Client: The target is an HTH arsR-type domain-containing protein from Gemmatimonadota.

Target sequence: MPNTHLVRAIEPAALARAADIIKLLGHAERLKIVEVLENNAATVTEIQDALDLPQAIVSQHLAKMRGCDIVAARRDGNHVYYRIVEPKVHHILNCIRHCDT

Starting minibinder: GLLKEKLAQAKKIKKEMKIFEKSESIKESAQKILEMLLNSKSFEEFMKKNDALEEESMKKATKDEKDNFDGLFQFAENEVNKFFEEVKKENQ

Consultant: Every structure and every verdict on binding here is a computed prediction, not a measurement.

Client: How does L3A/D67E/N78E fare?

Consultant: It ranks far worse than the start. Binder Asn78 originally hydrogen-bonds to target Thr45 and Gln55, binder Asp67 rests against target Ala63, and binder Leu3 has no steady contact. The mutant cannot be placed reliably. A charge at binder position 78 may be responsible, but no swap is isolated.

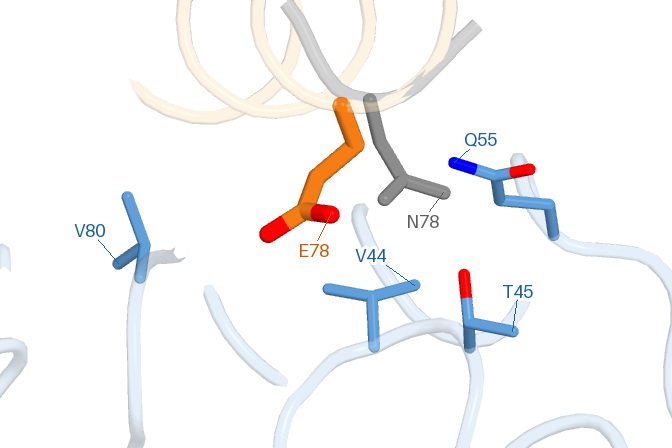
N78E near target Thr45 and Gln55, with the old side chain gray, the new one orange and target residues blue. Dashes in these pictures mark polar contacts in a single prediction; a bond that most other predictions lack is treated as absent in the text.

Client: What about I19A/E77D/N81D?

Consultant: Far lower, with no dependable binding mode. In the start, binder Ile19 lies against target Ala56, Ile57 and Gln60, binder Glu77 forms a salt bridge with target Arg75, and binder Asn81 hydrogen-bonds to the backbone of target Asn78. Shortening the first two plausibly leaves their partners out of reach.

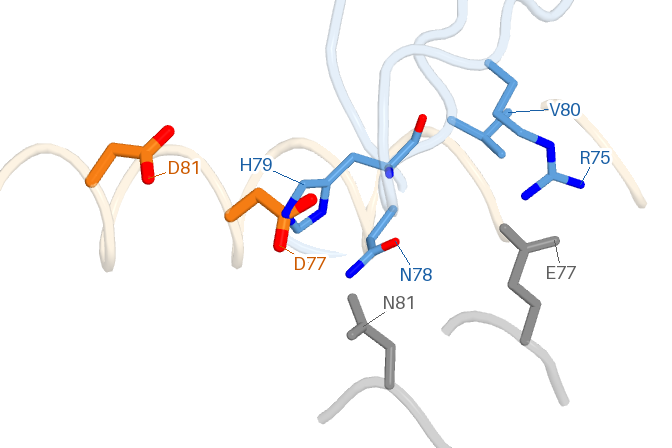
E77D/N81D laid onto the earlier pose, near target Arg75 and Asn78.

Client: And M47E/Q74L?

Consultant: This mutant ranks far worse, and its placement is uncertain. Binder Met47 only grazes target Arg75, as binder Gln74 does target Ser59, Arg66, Val80 and Tyr82. Such light contacts don't explain the drop.

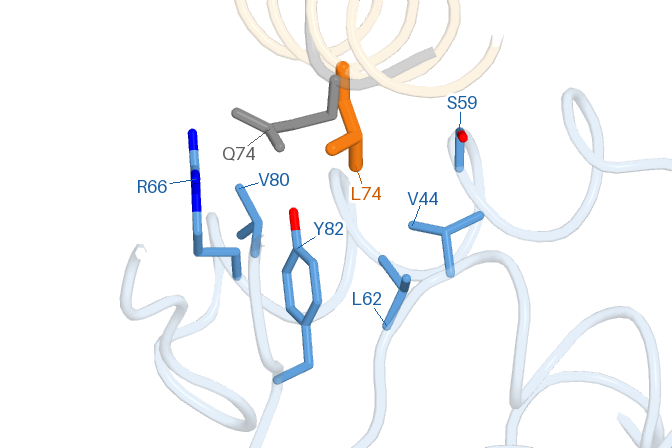
Q74L among target Ser59, Arg66, Val80 and Tyr82.

Client: What does E16F/F20Q/D51L do?

Consultant: It ranks much lower. The swaps remove binder Phe20's ring from target Ala56, Ser59 and Gln60, and binder Asp51's charge from target Arg75. Either loss could explain why no clear complex emerges. Binder Glu16 only skims the target.

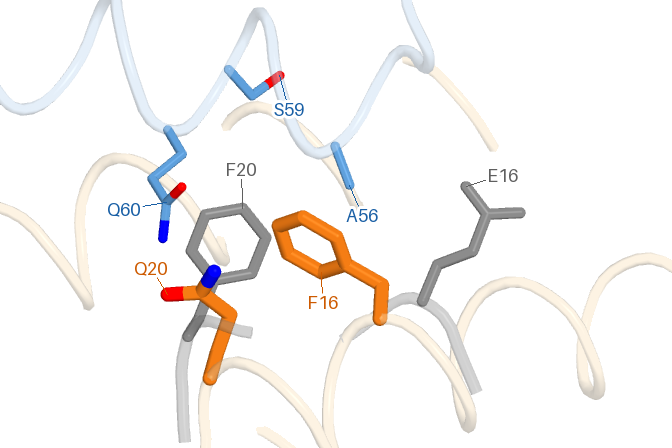
F20Q/E16F laid onto the earlier pose, near target Ala56, Ser59 and Gln60.

Client: How about F43T/N78H/E79Y?

Consultant: Far worse, with no settled placement. Binder Phe43 originally leans on target Asn78, while the binder's own Asn78 and Glu79 hydrogen-bond to target Gln55. Rings may fit that polar site poorly.

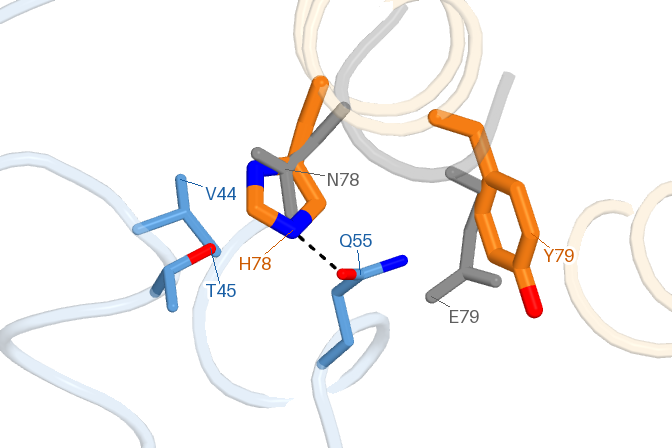
N78H/E79Y beside target Val44, Thr45 and Gln55.

Client: And M47Q/K82E?

Consultant: It ranks far better and becomes the best design so far. Binder Gln47 settles against target Arg75, and binder Glu82 hydrogen-bonds to target Thr45 and Gln55, partners the old side chains only brush. Binder Glu85 gains a hydrogen bond to target His79, though some packing elsewhere is lost. Closer polar contact probably helps, but neither swap earns the credit alone.

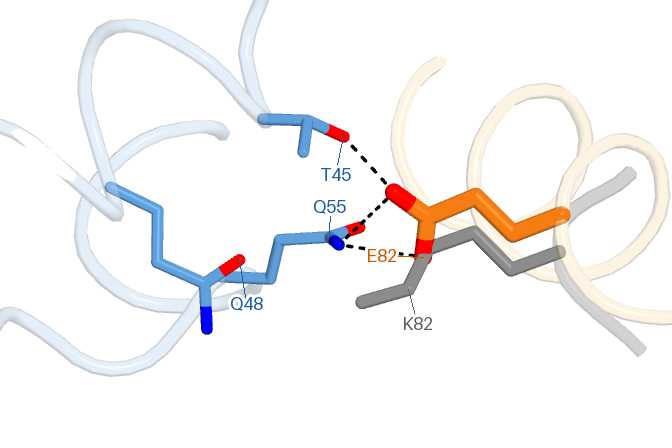
K82E beside target Thr45, Gln48 and Gln55.

Client: What happens on adding A8K/M36I/N68D?

Consultant: The mutant ranks higher, and these swaps carry forward too. Binder positions 8 and 36 have no steady target contact before or after, and position 68 loses a faint touch on target Gln60. Binder Asn81 gains a hydrogen bond to target Asn78, so the benefit may be indirect.

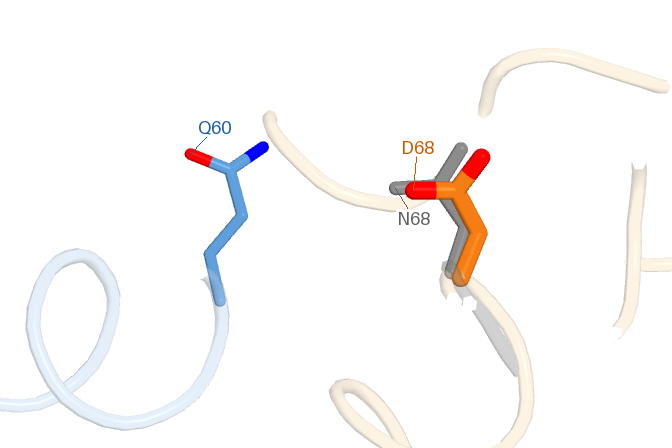
N68D near target Gln60.

Client: How does E77Q/E79Q compare?

Consultant: It ranks far below the best design so far. Binder position 77 trades its salt bridge with target Arg75 for a hydrogen bond, and binder Gln47 loses its packing there. Binder Gln79 keeps the hydrogen bond to target Gln55 but sits less snugly. Weaker attraction to the arginine may matter in this background.

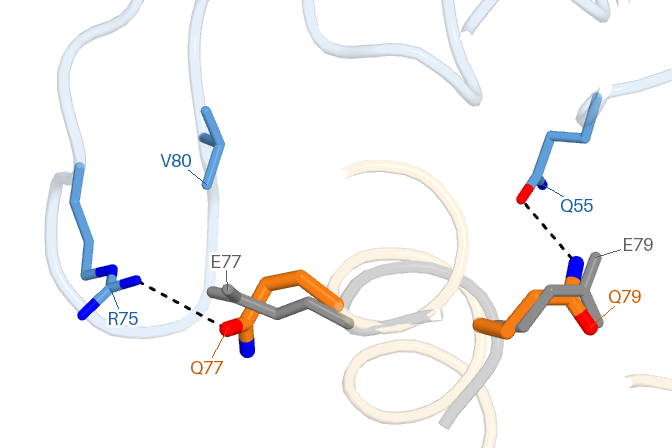
E77Q/E79Q with target Gln55, Arg75 and Val80.

Client: What about K22Y/D70H?

Consultant: Much lower. Replacing binder Lys22 removes a positive charge near target Lys64, which ought to help. However, binder His70 merely rests against target Arg66, losing the aspartate's salt bridge and its contact with target Ala63. That loss probably outweighs any relief.

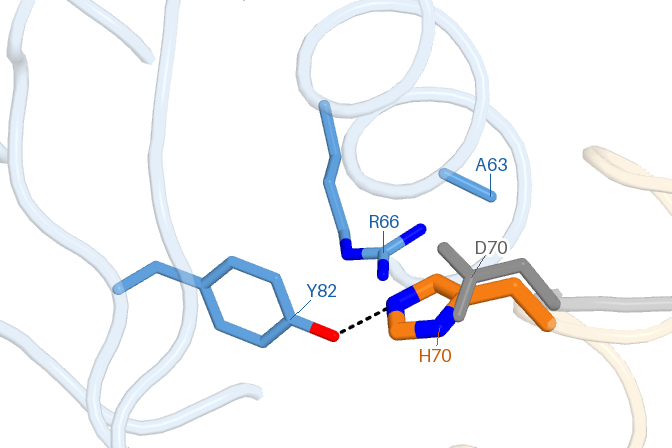
D70H beside target Ala63, Arg66 and Tyr82.

Client: And E77T/N78D?

Consultant: It ranks far worse and has no trustworthy placement. Binder Thr77 cannot form a salt bridge with target Arg75. Binder Asp78 keeps asparagine's shape but adds charge and loses a hydrogen-bond donor, which may not suit target Thr45 and Gln55.

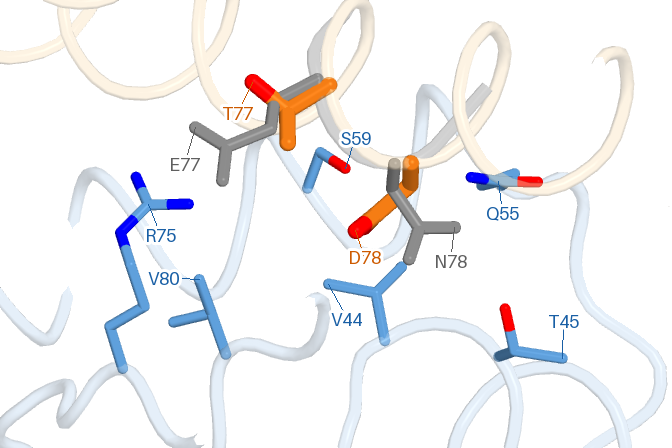
N78D/E77T near target Thr45, Gln55 and Arg75.

Client: Where does E44D/F75R/E82D land?

Consultant: Far lower, with the complex unresolved. Before the swaps, binder Phe75 covers target Gln55 and Ala56, binder Glu82 hydrogen-bonds to target Thr45, and binder Glu44 grazes target Asn78. Putting a charge where the ring sits is a plausible cost.

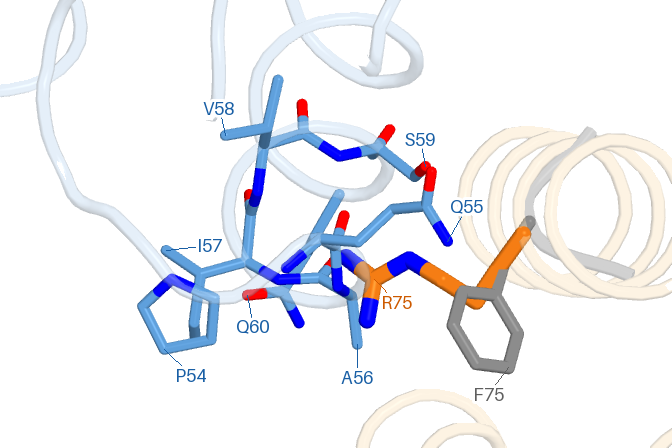
F75R laid onto the earlier pose, near target Gln55 and Ala56.

Client: What about E79D/E82K?

Consultant: It ranks about level and isn't kept. The shorter binder Asp79 hardly reaches target Gln55, but binder Lys82 hydrogen-bonds to that residue, while trading the glutamate's bond to target Thr45 for packing. The swaps may compensate, and glutamate at 82 appears dispensable.

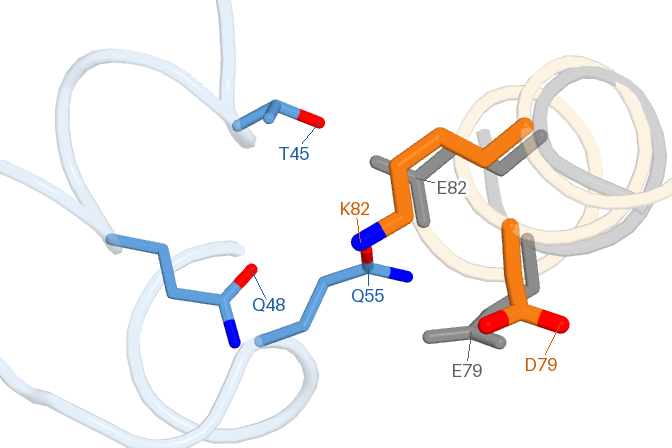
E82K/E79D beside target Thr45, Gln48 and Gln55.

Client: And E77R/E82R/E85D?

Consultant: This one ranks lower. Binder Arg77 lies against target Arg75, turning a salt bridge into likely repulsion. The hydrogen bond from binder position 82 moves from target Thr45 to Gln48, and binder position 85 has no steady contact either way.

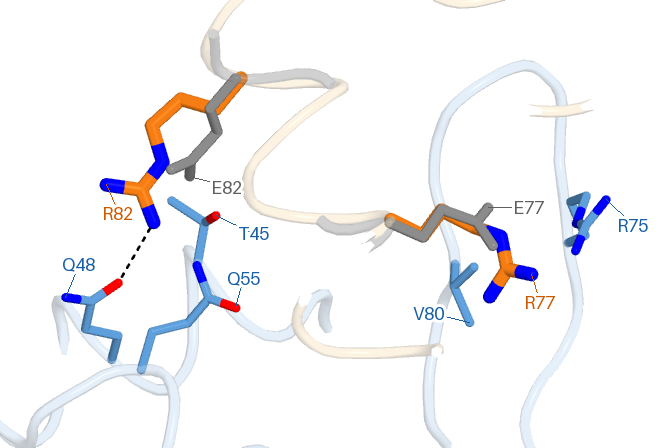
E77R/E82R with target Thr45, Gln48 and Arg75.

Client: How does E16N/K41G/E82K do?

Consultant: It ranks worse. Binder Lys82 meets target Thr45 and Gln55 just as in the level-ranking mutant, position 16 still skims target Ala56, and position 41 stays clear. The contacts don't explain the difference, though glycine might loosen the binder's loop.

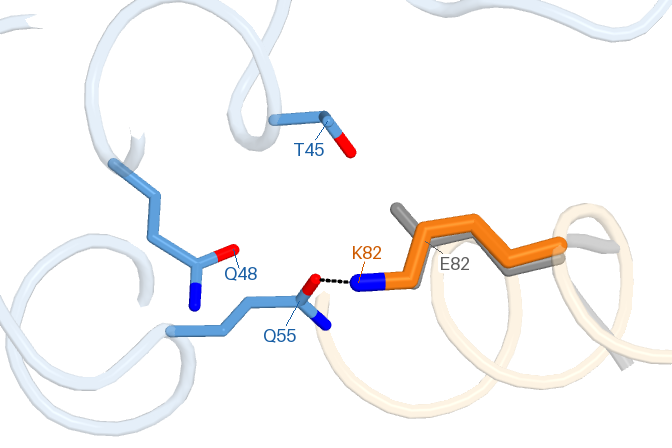
E82K near target Thr45, Gln48 and Gln55.

Client: What about F20Q/E44L/D70W?

Consultant: Far worse, without a credible docked arrangement. The mutant gives up binder Phe20's packing against target Ala56 and Gln60, and binder Asp70's salt bridge to target Arg66. Both seem likelier causes than losing the binder's peripheral Glu44.

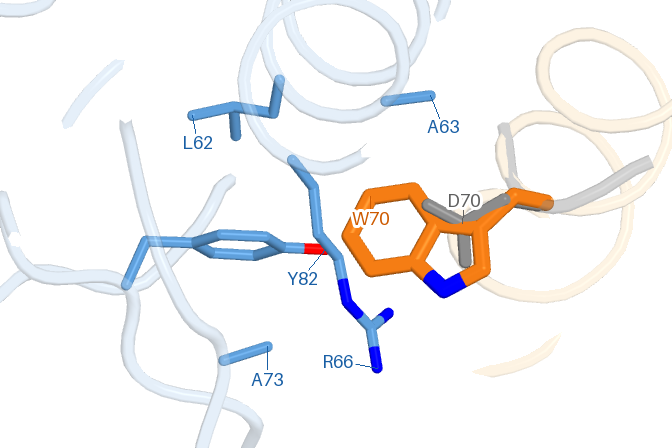
D70W laid onto the earlier pose, near target Ala63 and Arg66.

Client: And I19L/N78S/E85R?

Consultant: It ranks much lower. Binder Leu19 keeps isoleucine's partners, and binder Arg85 just brushes target His79. Binder Ser78 still hydrogen-bonds to target Thr45 and Gln55 but loses its packing, while binder Asn81 and Glu82 lose hydrogen bonds. The smaller serine may let that helix shift.

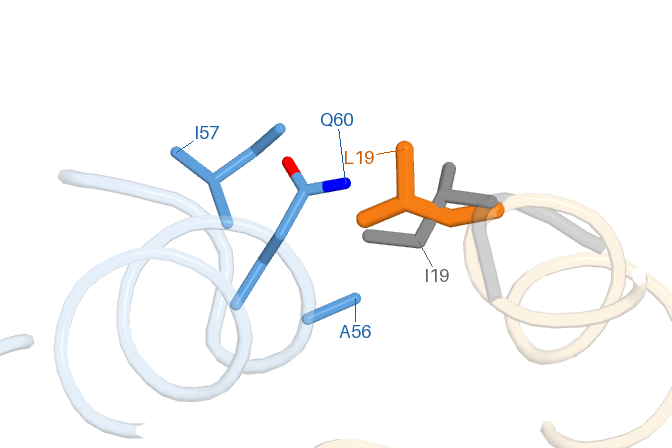
I19L against target Ala56, Ile57 and Gln60.

Client: How about F20S/E77W/E79Y?

Consultant: Far lower, and it cannot be positioned with confidence. Binder Phe20's ring is gone, and bulky aromatics replace the glutamates facing target Arg75 and Gln55. Lost packing and crowding could both contribute.

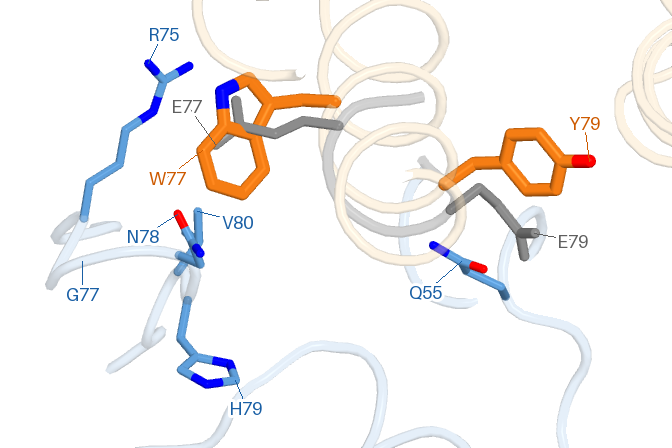
E77W/E79Y near target Gln55 and Arg75.

Client: What does L37Y/E77Q/E79Q give?

Consultant: It ranks better and becomes the best design so far. Binder Gln77 gives up the salt bridge and only grazes target Asn78 and Val80, while binder Gln79 keeps the hydrogen bond to target Gln55. E77Q/E79Q alone ranks far worse on the same parent, so L37Y makes the difference here. Neither leucine nor tyrosine at that position steadily contacts the target, suggesting an effect through the binder's own fold.

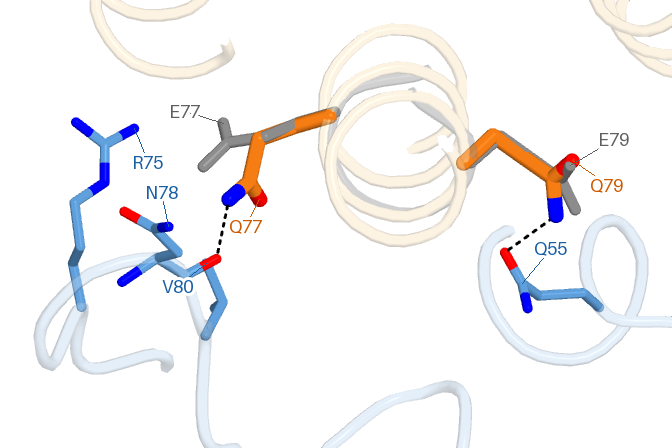
E77Q/E79Q with target Gln55, Arg75, Asn78 and Val80.

Client: And I19K/F43H/D70N?

Consultant: It ranks far worse, with no reliable fit. Binder Lys19 brings charge to where isoleucine meets target Ala56 and Ile57, His43 replaces the ring lying against target Asn78, and binder Asn70 lacks the charge that pairs with target Arg66. Any of these could hurt.

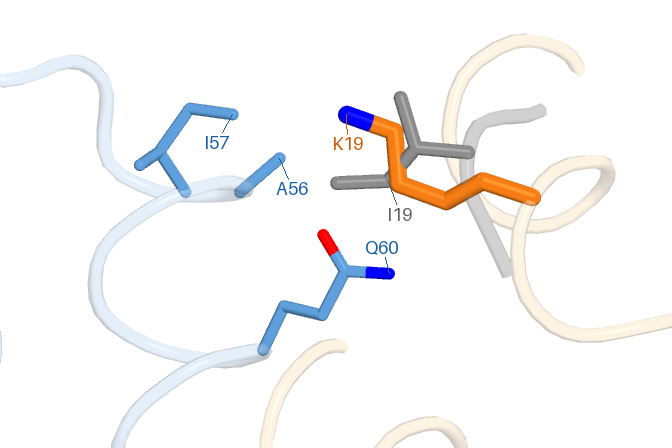
I19K beside target Ala56, Ile57 and Gln60.

Client: Which design comes out best overall?

Consultant: The one carrying A8K/M36I/L37Y/M47Q/N68D/E77Q/E79Q/K82E, which ranks far above the start in predicted binding.

Final sequence: GLLKEKLKQAKKIKKEMKIFEKSESIKESAQKILEIYLNSKSFEEFQKKNDALEEESMKKATKDEKDDFDGLFQFAQNQVNEFFEEVKKENQ

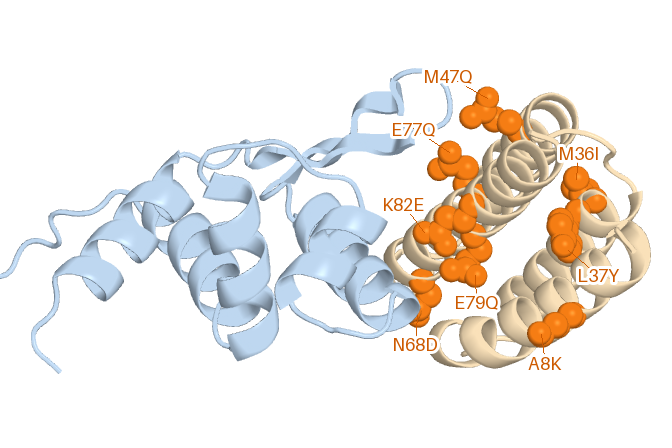
The final complex, with the target pale blue, the binder pale orange and side chains that differ from the start as orange spheres.

Client: So what does this target want from a binder?

Consultant: The predictions favor hydrophobic side chains, here binder Ile19, Phe20 and Phe75, against the target helix around Ala56. They also favor acids at binder positions 51 and 70, paired with target Arg75 and Arg66 respectively, with binder Gln47 alongside the former.

Target Thr45 and Gln55 suit hydrogen-bonding partners: asparagine at binder position 78, supported by more adaptable polar residues at 79 and 82. Binder Phe43, Asn81 and Glu85 engage target Asn78 and His79. Away from the interface, binder Tyr37 is favored when positions 77 and 79 are glutamine.

The predictions disfavor shrinking or charging the hydrophobic residues, removing the acids at 51 and 70, replacing binder Asn78, or placing a positive charge beside target Arg75. These swaps all come in combinations, so each individual preference remains an inference.